The target is a phage gp6-like head-tail connector protein from Bacillaceae. Its site combines a helical face, an exposed strand and nearby loops, and the binder is a nanobody.

Target sequence: MDVQTIKTMLGITTDRHDAYLKEVIPLFIDFAKDYCNNKFLVNGEEKLPAGVKLFVAKAIEFNMSPSNLSGRSMGDVSYSFETELPETVMRHLKPYRILRVK

Starting nanobody: QVQLVETGGGLVQPGGSLRLSCTASGFTFSDFNMRWVRQAPGKGLEWLSGIRSNDGWTTYADSVKGRFTISRDNAKNTLYLQMNSLQPDDTAVYFCAAFSTTLGPDDLNATLKYYWGQGTQVTVSS

Folding the sequences together gives this model.
Amino acid sequence: MDVQTIKTMLGITTDRHDAYLKEVIPLFIDFAKDYCNNKFLVNGEEKLPAGVKLFVAKAIEFNMSPSNLSGRSMGDVSYSFETELPETVMRHLKPYRILRVK
Amino acid sequence: QVQLVETGGGLVQPGGSLRLSCTASGFTFSDFNMRWVRQAPGKGLEWLSGIRSNDGWTTYADSVKGRFTISRDNAKNTLYLQMNSLQPDDTAVYFCAAFSTTLGPDDLNATLKYYWGQGTQVTVSS
Repeated sequence: MDVQTIKTMLGITTDRHDAYLKEVIPLFIDFAKDYCNNKFLVNGEEKLPAGVKLFVAKAIEFNMSPSNLSGRSMGDVSYSFETELPETVMRHLKPYRILRVK
Repeated sequence: QVQLVETGGGLVQPGGSLRLSCTASGFTFSDFNMRWVRQAPGKGLEWLSGIRSNDGWTTYADSVKGRFTISRDNAKNTLYLQMNSLQPDDTAVYFCAAFSTTLGPDDLNATLKYYWGQGTQVTVSS
């Protein structure tokens, strides 16, 4: 899953977010795998279901709000942040979730 | 407070090697996924590599695969990047980042924590 795929899904037509997208796409994919308890491997290759790809796109869309991007878009690379993934975004992962017996 | 401090940058000739270190404090290092990211002059951020907290699984951008190796030492709260076969277009400020998640009630939502270091300059030049 790459930057161009996300830009197409979200209707982004500029390149100004490309570095941000490259950084966060792997983060949200890793989150989806942990949450779903599934590496999404077919023959050792990552094969993300469409709903997982939609989750990644929606998580990025939610986190591209001005408050989440202001520290990064201002060039302050030492900026730390916390952000939220709401239920409306998380619901896209529910069908793929394999729950642990604990 | 939370700190990530990168060291090991410097000037190196093309084809050379450097090993970057990132020392963490102010959070439970072993609970965080770690990343290396760089910013070349006049360009945006470029993700390079990641290593997961729970199983140590590593990933690499195509631009550095085979040349760069990420590793971590949880006992020393330190992340490493071994960079080999360096070229002039690897010139950048290199940052480490820490990432973790906390699930909300009934796992219906999550909070993400994301911390950055100040960066270390790597210059590859004749």

All structures here are computed, so every effect on binding is a prediction, not a measurement. Numbering is sequential along each chain, without an antibody scheme. Each mutant is made from the parent, the best nanobody so far.

## Mutant 1

How does N109F/Y114E alter the interaction? It is predicted to be greatly diminished, with no reliable pose. The parent's N109 rests on target P86, and its Y114 on target E23, L27 and F81. Glutamate probably suits that greasy, partly acidic patch poorly, though either substitution could be responsible.

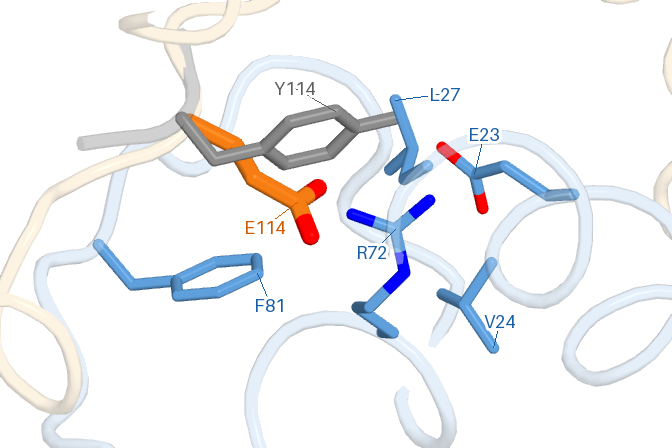
Y114E on the parent's pose near target E23, L27 and F81, with the old side chain gray, the new orange and target residues blue. Throughout, dashed lines are the polar contacts of just the one model drawn; some don't hold up in repeat predictions, and the text doesn't count them.

## Mutant 2

How does N54S/D55Y/D107I stack up against the parent? Behind it in predicted binding, and its placement is uncertain. Binder positions 54 and 55 contribute little contact, so suspicion falls on isoleucine, which cannot replace D107's salt bridge to target R97.

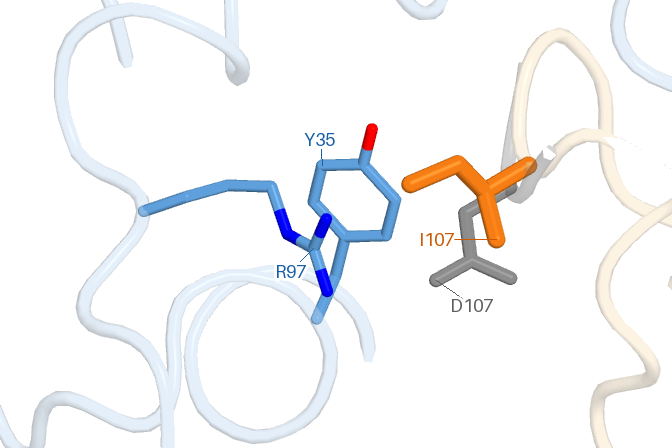
D107I beside target Y35 and R97.

## Mutant 3

Would you agree that D55E/L108Y/L112T binds better? The prediction disagrees: it is far worse, without a dependable pose. Binder L112 lies against target T83 and L85, where a small polar threonine may cover too little. Tyrosine at 108 could also disturb packing on target E87.

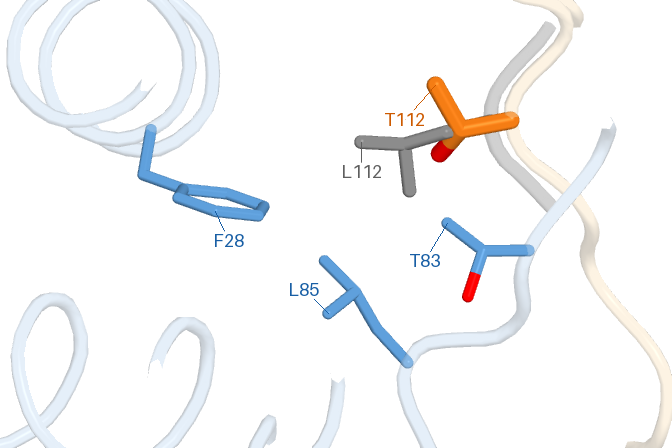
L112T on the parent's pose, near target F28, T83 and L85.

## Mutant 4

Do we keep or toss S53A/N109T/Y114F? Keep it: predicted binding improves, and this becomes the parent. Binder T109 still touches target P86, the ring at 114 keeps its partners, and position 53 makes no steady contact. Binder L112 even loses packing on target T83, so the contacts do not explain the gain.

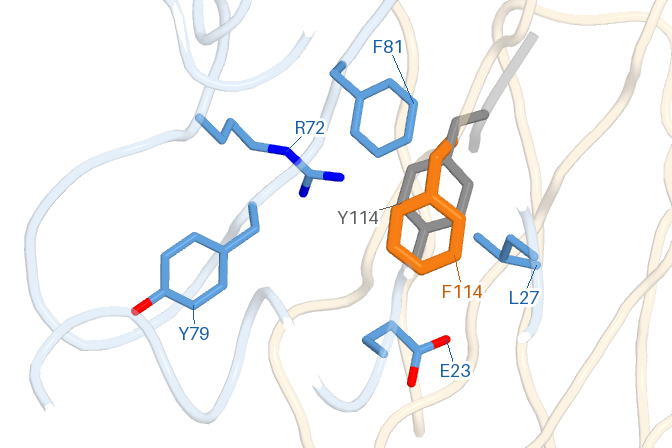
Y114F among target E23, L27 and F81.

## Mutant 5

Is D107G/K113R/F114E tighter or looser than the parent? Much looser, by prediction, with no trustworthy pose. Arginine preserves the positive charge beside target E82. Likelier costs are losing the acid facing target R97 and the ring covering target L27 and F81.

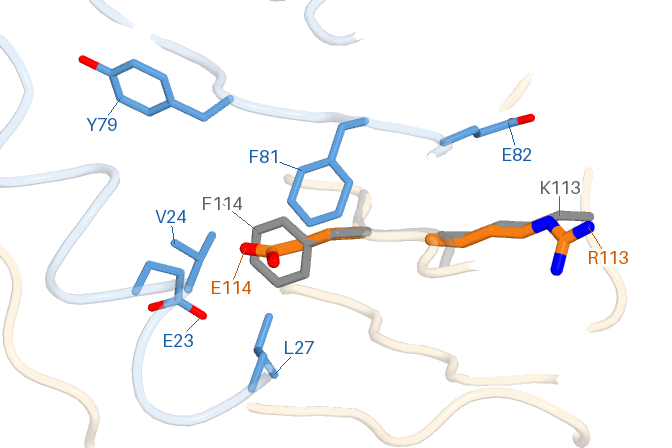
F114E and K113R on the parent's pose, near target L27, F81 and E82.

## Mutant 6

Is L103E/T109N predicted to be the better binder? No, far worse, and it cannot be placed confidently. Binder N109 merely restores the starting residue, which suggests that this parent depends on L103's hydrophobic contact with target F31 and Y35.

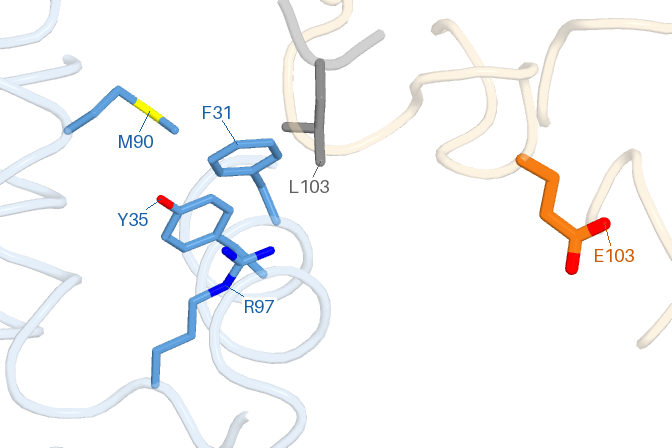
L103E on the parent's pose, near target F31, Y35 and R97.

## Mutant 7

What does T111R/K113Y do to the interaction? Modelled binding is essentially unaltered, so the parent stays. Binder T111 only grazes the strand, whereas arginine forms a salt bridge with target E84; position 113 touches target E82 either way. An exposed charge pair may gain little over contact with water.

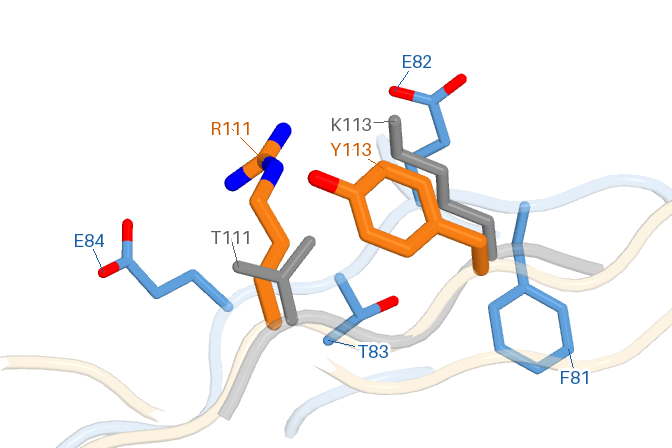
T111R and K113Y along target F81 to E84.

## Mutant 8

Where does D107G/L108V/T109Y stand against the parent? Behind it in computed binding. Binder V108 still meets target E87, and binder Y109 adds contact with target E84. Glycine keeps the backbone hydrogen bond to target Y35 but gives up the salt bridge to target R97, plausibly outweighing the added packing.

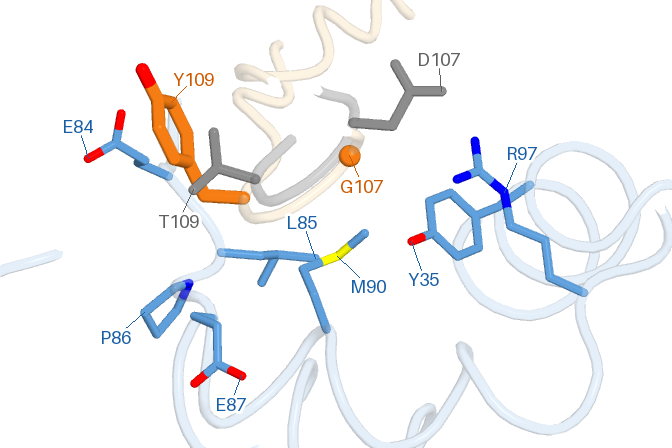
T109Y and D107G near target Y35, E84, P86 and R97.

## Mutant 9

Is it fair to call F114D/Y115R a better binder? No, it is predicted to be far worse, with no settled pose. Arginine could suit target E82, to which the parent's Y115 hydrogen-bonds. The stronger suspect is aspartate, a short acid replacing the ring against target L27 and F81.

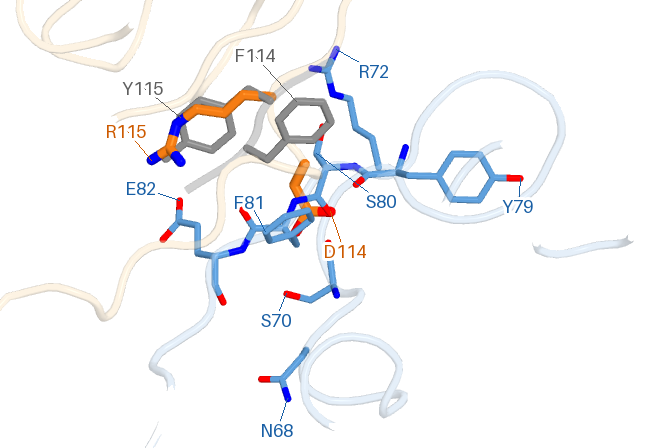
F114D and Y115R on the parent's pose, near target Y79 to E82.

## Mutant 10

Is F99Y/T101V one to keep? Toss it, since predicted binding worsens. The two positions still touch target L27 and F31, respectively. Elsewhere, binder L103 loses target F31 while binder W116 gains target V77, leaving the cause unclear.

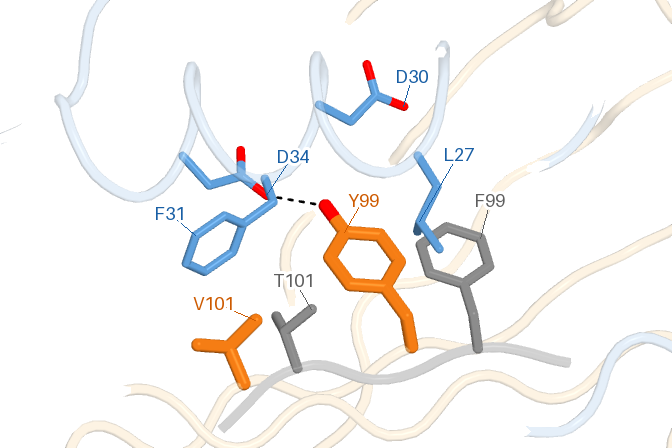
F99Y and T101V facing target L27, D30, F31 and D34.

## Mutant 11

Does D107G/F114E tighten or loosen binding? It is expected to loosen it greatly, and no convincing pose emerges. This repeats mutant 5 without K113R, so removing the acid that pairs with target R97 and putting an acid beside target L27 together suffice for a large loss.

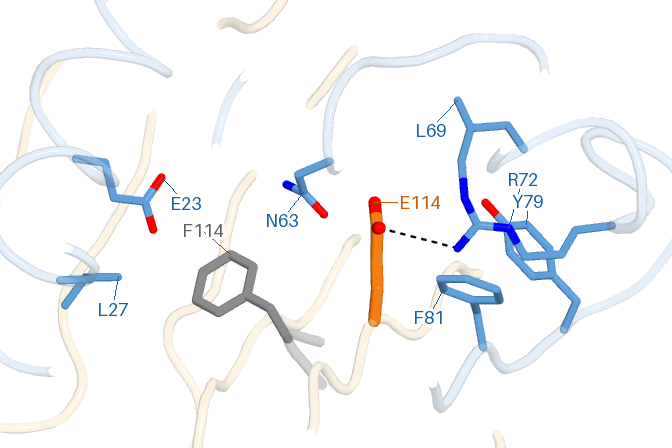
F114E near target E23, L27 and F81.

## Mutant 12

Should we expect R35A/F114L/Y115E to bind better? No, far worse, with an unreliable pose. Alanine shortens a side chain that touches target L27, leucine lacks the flat ring lying against target F81, and glutamate may repel target E82. Their effects cannot be separated.

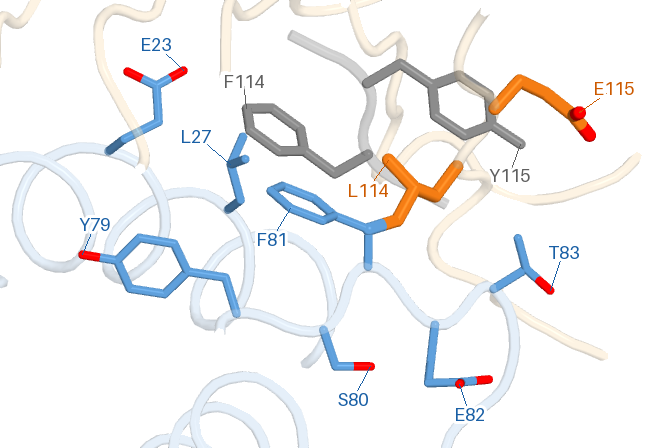
F114L and Y115E near target L27, F81 and E82.

## Mutant 13

How does R52D/L103E/F114Y change the interaction? It is predicted to be greatly enhanced, making this the parent. The pose shifts. Where binder R52 has no steady partner, aspartate forms a salt bridge with target K39. Binder E103 leaves target F31, stays against target Y35 and pairs with target R97, while binder Y114 hydrogen-bonds to target D30.

Unchanged binder residues join in: N33, D55 and W57 engage target D34, K39 and L41, respectively, although binder F99 and D107 lose some contacts. Since L103E also appears in mutant 6, its value probably depends on the accompanying substitutions and the pose.

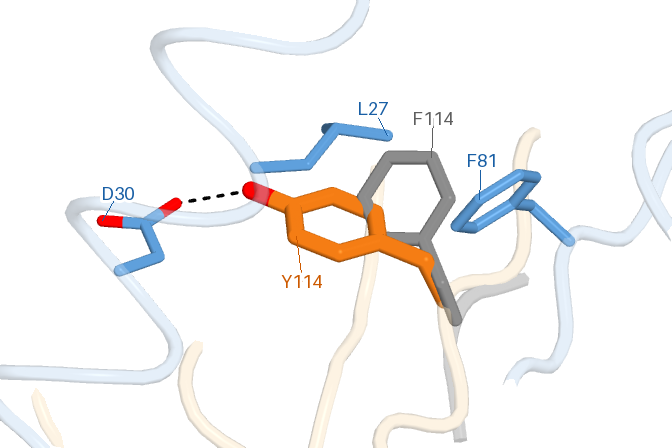
F114Y near target L27, D30 and F81, with the old binder laid onto the new pose.

## Mutant 14

How does T101V/D107G compare with this parent? It moves ahead in predicted binding and is carried forward. Valine gives up threonine's hydrogen bonds to target D34 but adds packing on target Y35. Position 107 now bonds to target K94 through its backbone, which glycine can also do, and binder E103 gains a salt bridge to that lysine.

Both substitutions appear in earlier losing mutants. Perhaps the acid at 107 becomes dispensable once binder E103 serves target R97.

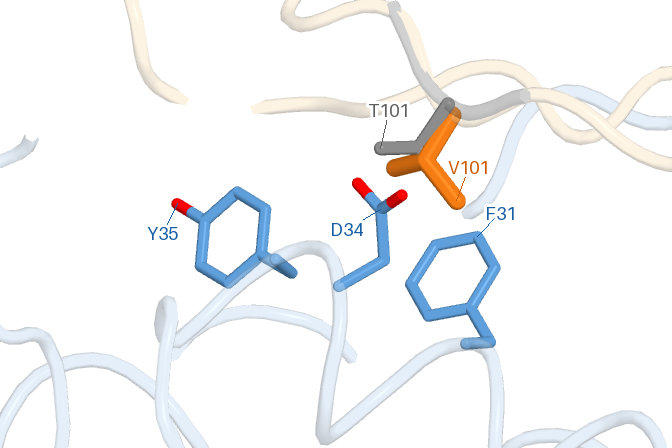
T101V against target F31, D34 and Y35.

## Mutant 15

Would you accept that R35Y/V101N/L112N improves binding? The prediction says it is far worse, with no credible pose. Tyrosine cannot keep the salt bridge to target D30. The asparagines put polar amides where the parent's V101 and L112 cover target F31 and its hydrophobic neighbours, probably a costly exchange.

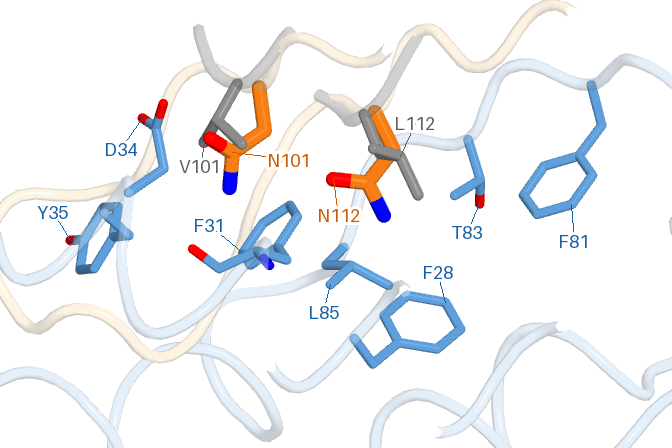
L112N and V101N on the parent's pose, near target F28, F31, Y35 and F81.

## Mutant 16

Keep or toss D55Y/E103Y? Toss it: modelled binding worsens sharply. Binder Y103 lies on target F31 and Y35 but cannot form salt bridges with target K94 and R97. Binder Y55 has no steady partner, and binder D52 also lets go of target K39. Added packing apparently cannot repay the lost charge pairs.

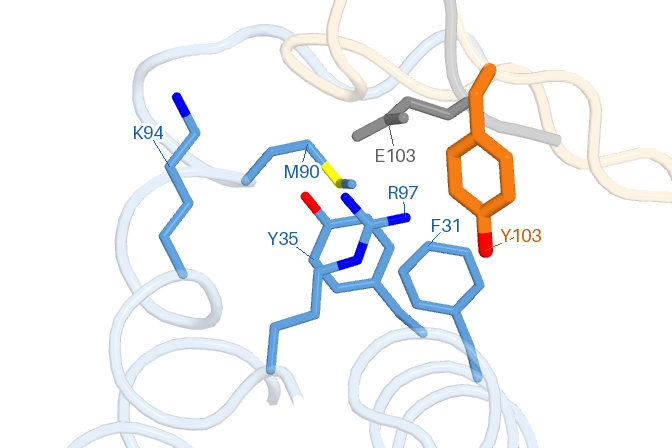
E103Y among target F31, Y35, K94 and R97.

## Mutant 17

Is D52Y/D55S/E103T a tighter or looser binder? Far looser, as modelled. Binder Y52 finds a hydrogen bond to target D30, and binder T103 still touches target Y35. But the salt bridges to target K39, K94 and R97 disappear, again suggesting that the acids matter.

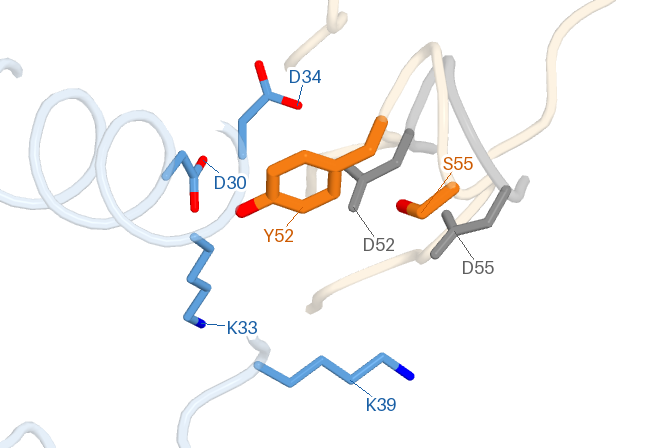
D52Y and D55S near target D30, K33, D34 and K39.

## Mutant 18

Is N33Y/G107E/Y114L predicted to beat the parent? No, it is far worse, and its pose is uncertain. Tyrosine may crowd target D34, the partner of binder N33, and glutamate may strain the loop at 107. Leucine removes the ring against target L27 and F81, along with the hydroxyl available to target E23.

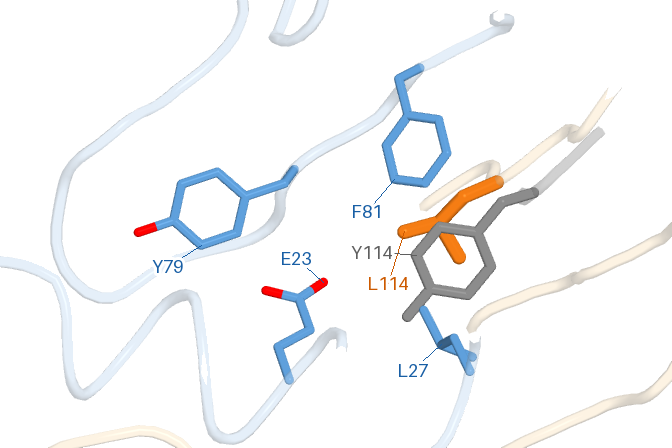
Y114L near target E23, L27 and F81.

## Mutant 19

What happens to the interaction with W57D/L108D/L112I? It is predicted to be much diminished. Binder D108 gains a salt bridge to target K94, but position 57 loses target K39 and L41. Binder I112 keeps its backbone bond to target T83 yet no longer reaches target L27 or F31, so side-chain shape may matter too.

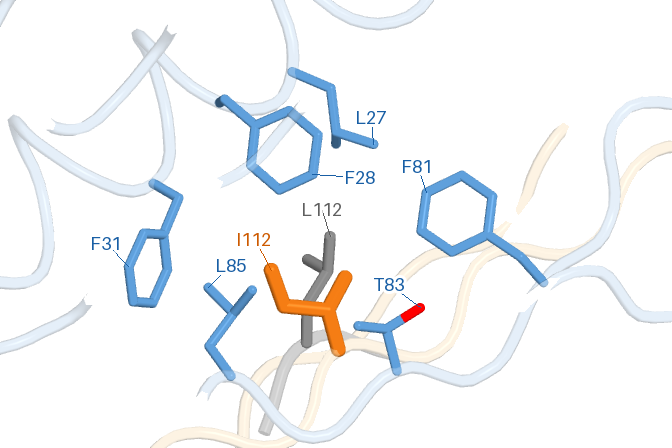
L112I among target L27, F28, F31, F81 and L85.

## What the target wants

The best design of the series is mutant 14, predicted to bind far better than the start. It carries R52D/S53A/T101V/L103E/D107G/N109T.

Its sequence: QVQLVETGGGLVQPGGSLRLSCTASGFTFSDFNMRWVRQAPGKGLEWLSGIDANDGWTTYADSVKGRFTISRDNAKNTLYLQMNSLQPDDTAVYFCAAFSVTEGPDGLTATLKYYWGQGTQVTVSS

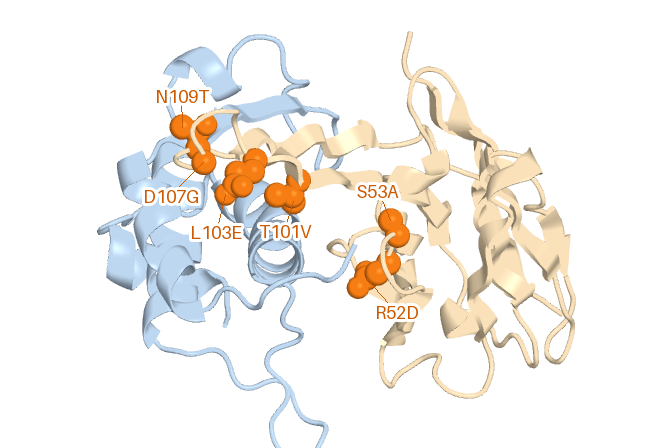
The final complex, with the target pale blue, the binder pale orange and side chains that differ from the start as orange spheres.

The predictions favor a CDR3 loop that pairs with the target's strand, the backbones of binder A110, L112 and Y114 bonding to target L85, T83 and F81. Over the hydrophobic face around target L27, F31 and Y35, they favor leucine at binder position 112, tyrosine or phenylalanine at 114 and, in the final pose, valine at 101.

Around that core they favor complementary charges: binder D52 and D55 for target K39, binder E103 for target K94 and R97, and binder R35 for target D30. Binder W57 adds a broad ring against target L41.

They disfavor mutants with an acid or leucine at 114, a small polar residue at 112, or neutral replacements for the final design's paired acids. Because the substitutions come in groups, these preferences describe combinations, and a side chain that suits one parent may not suit another.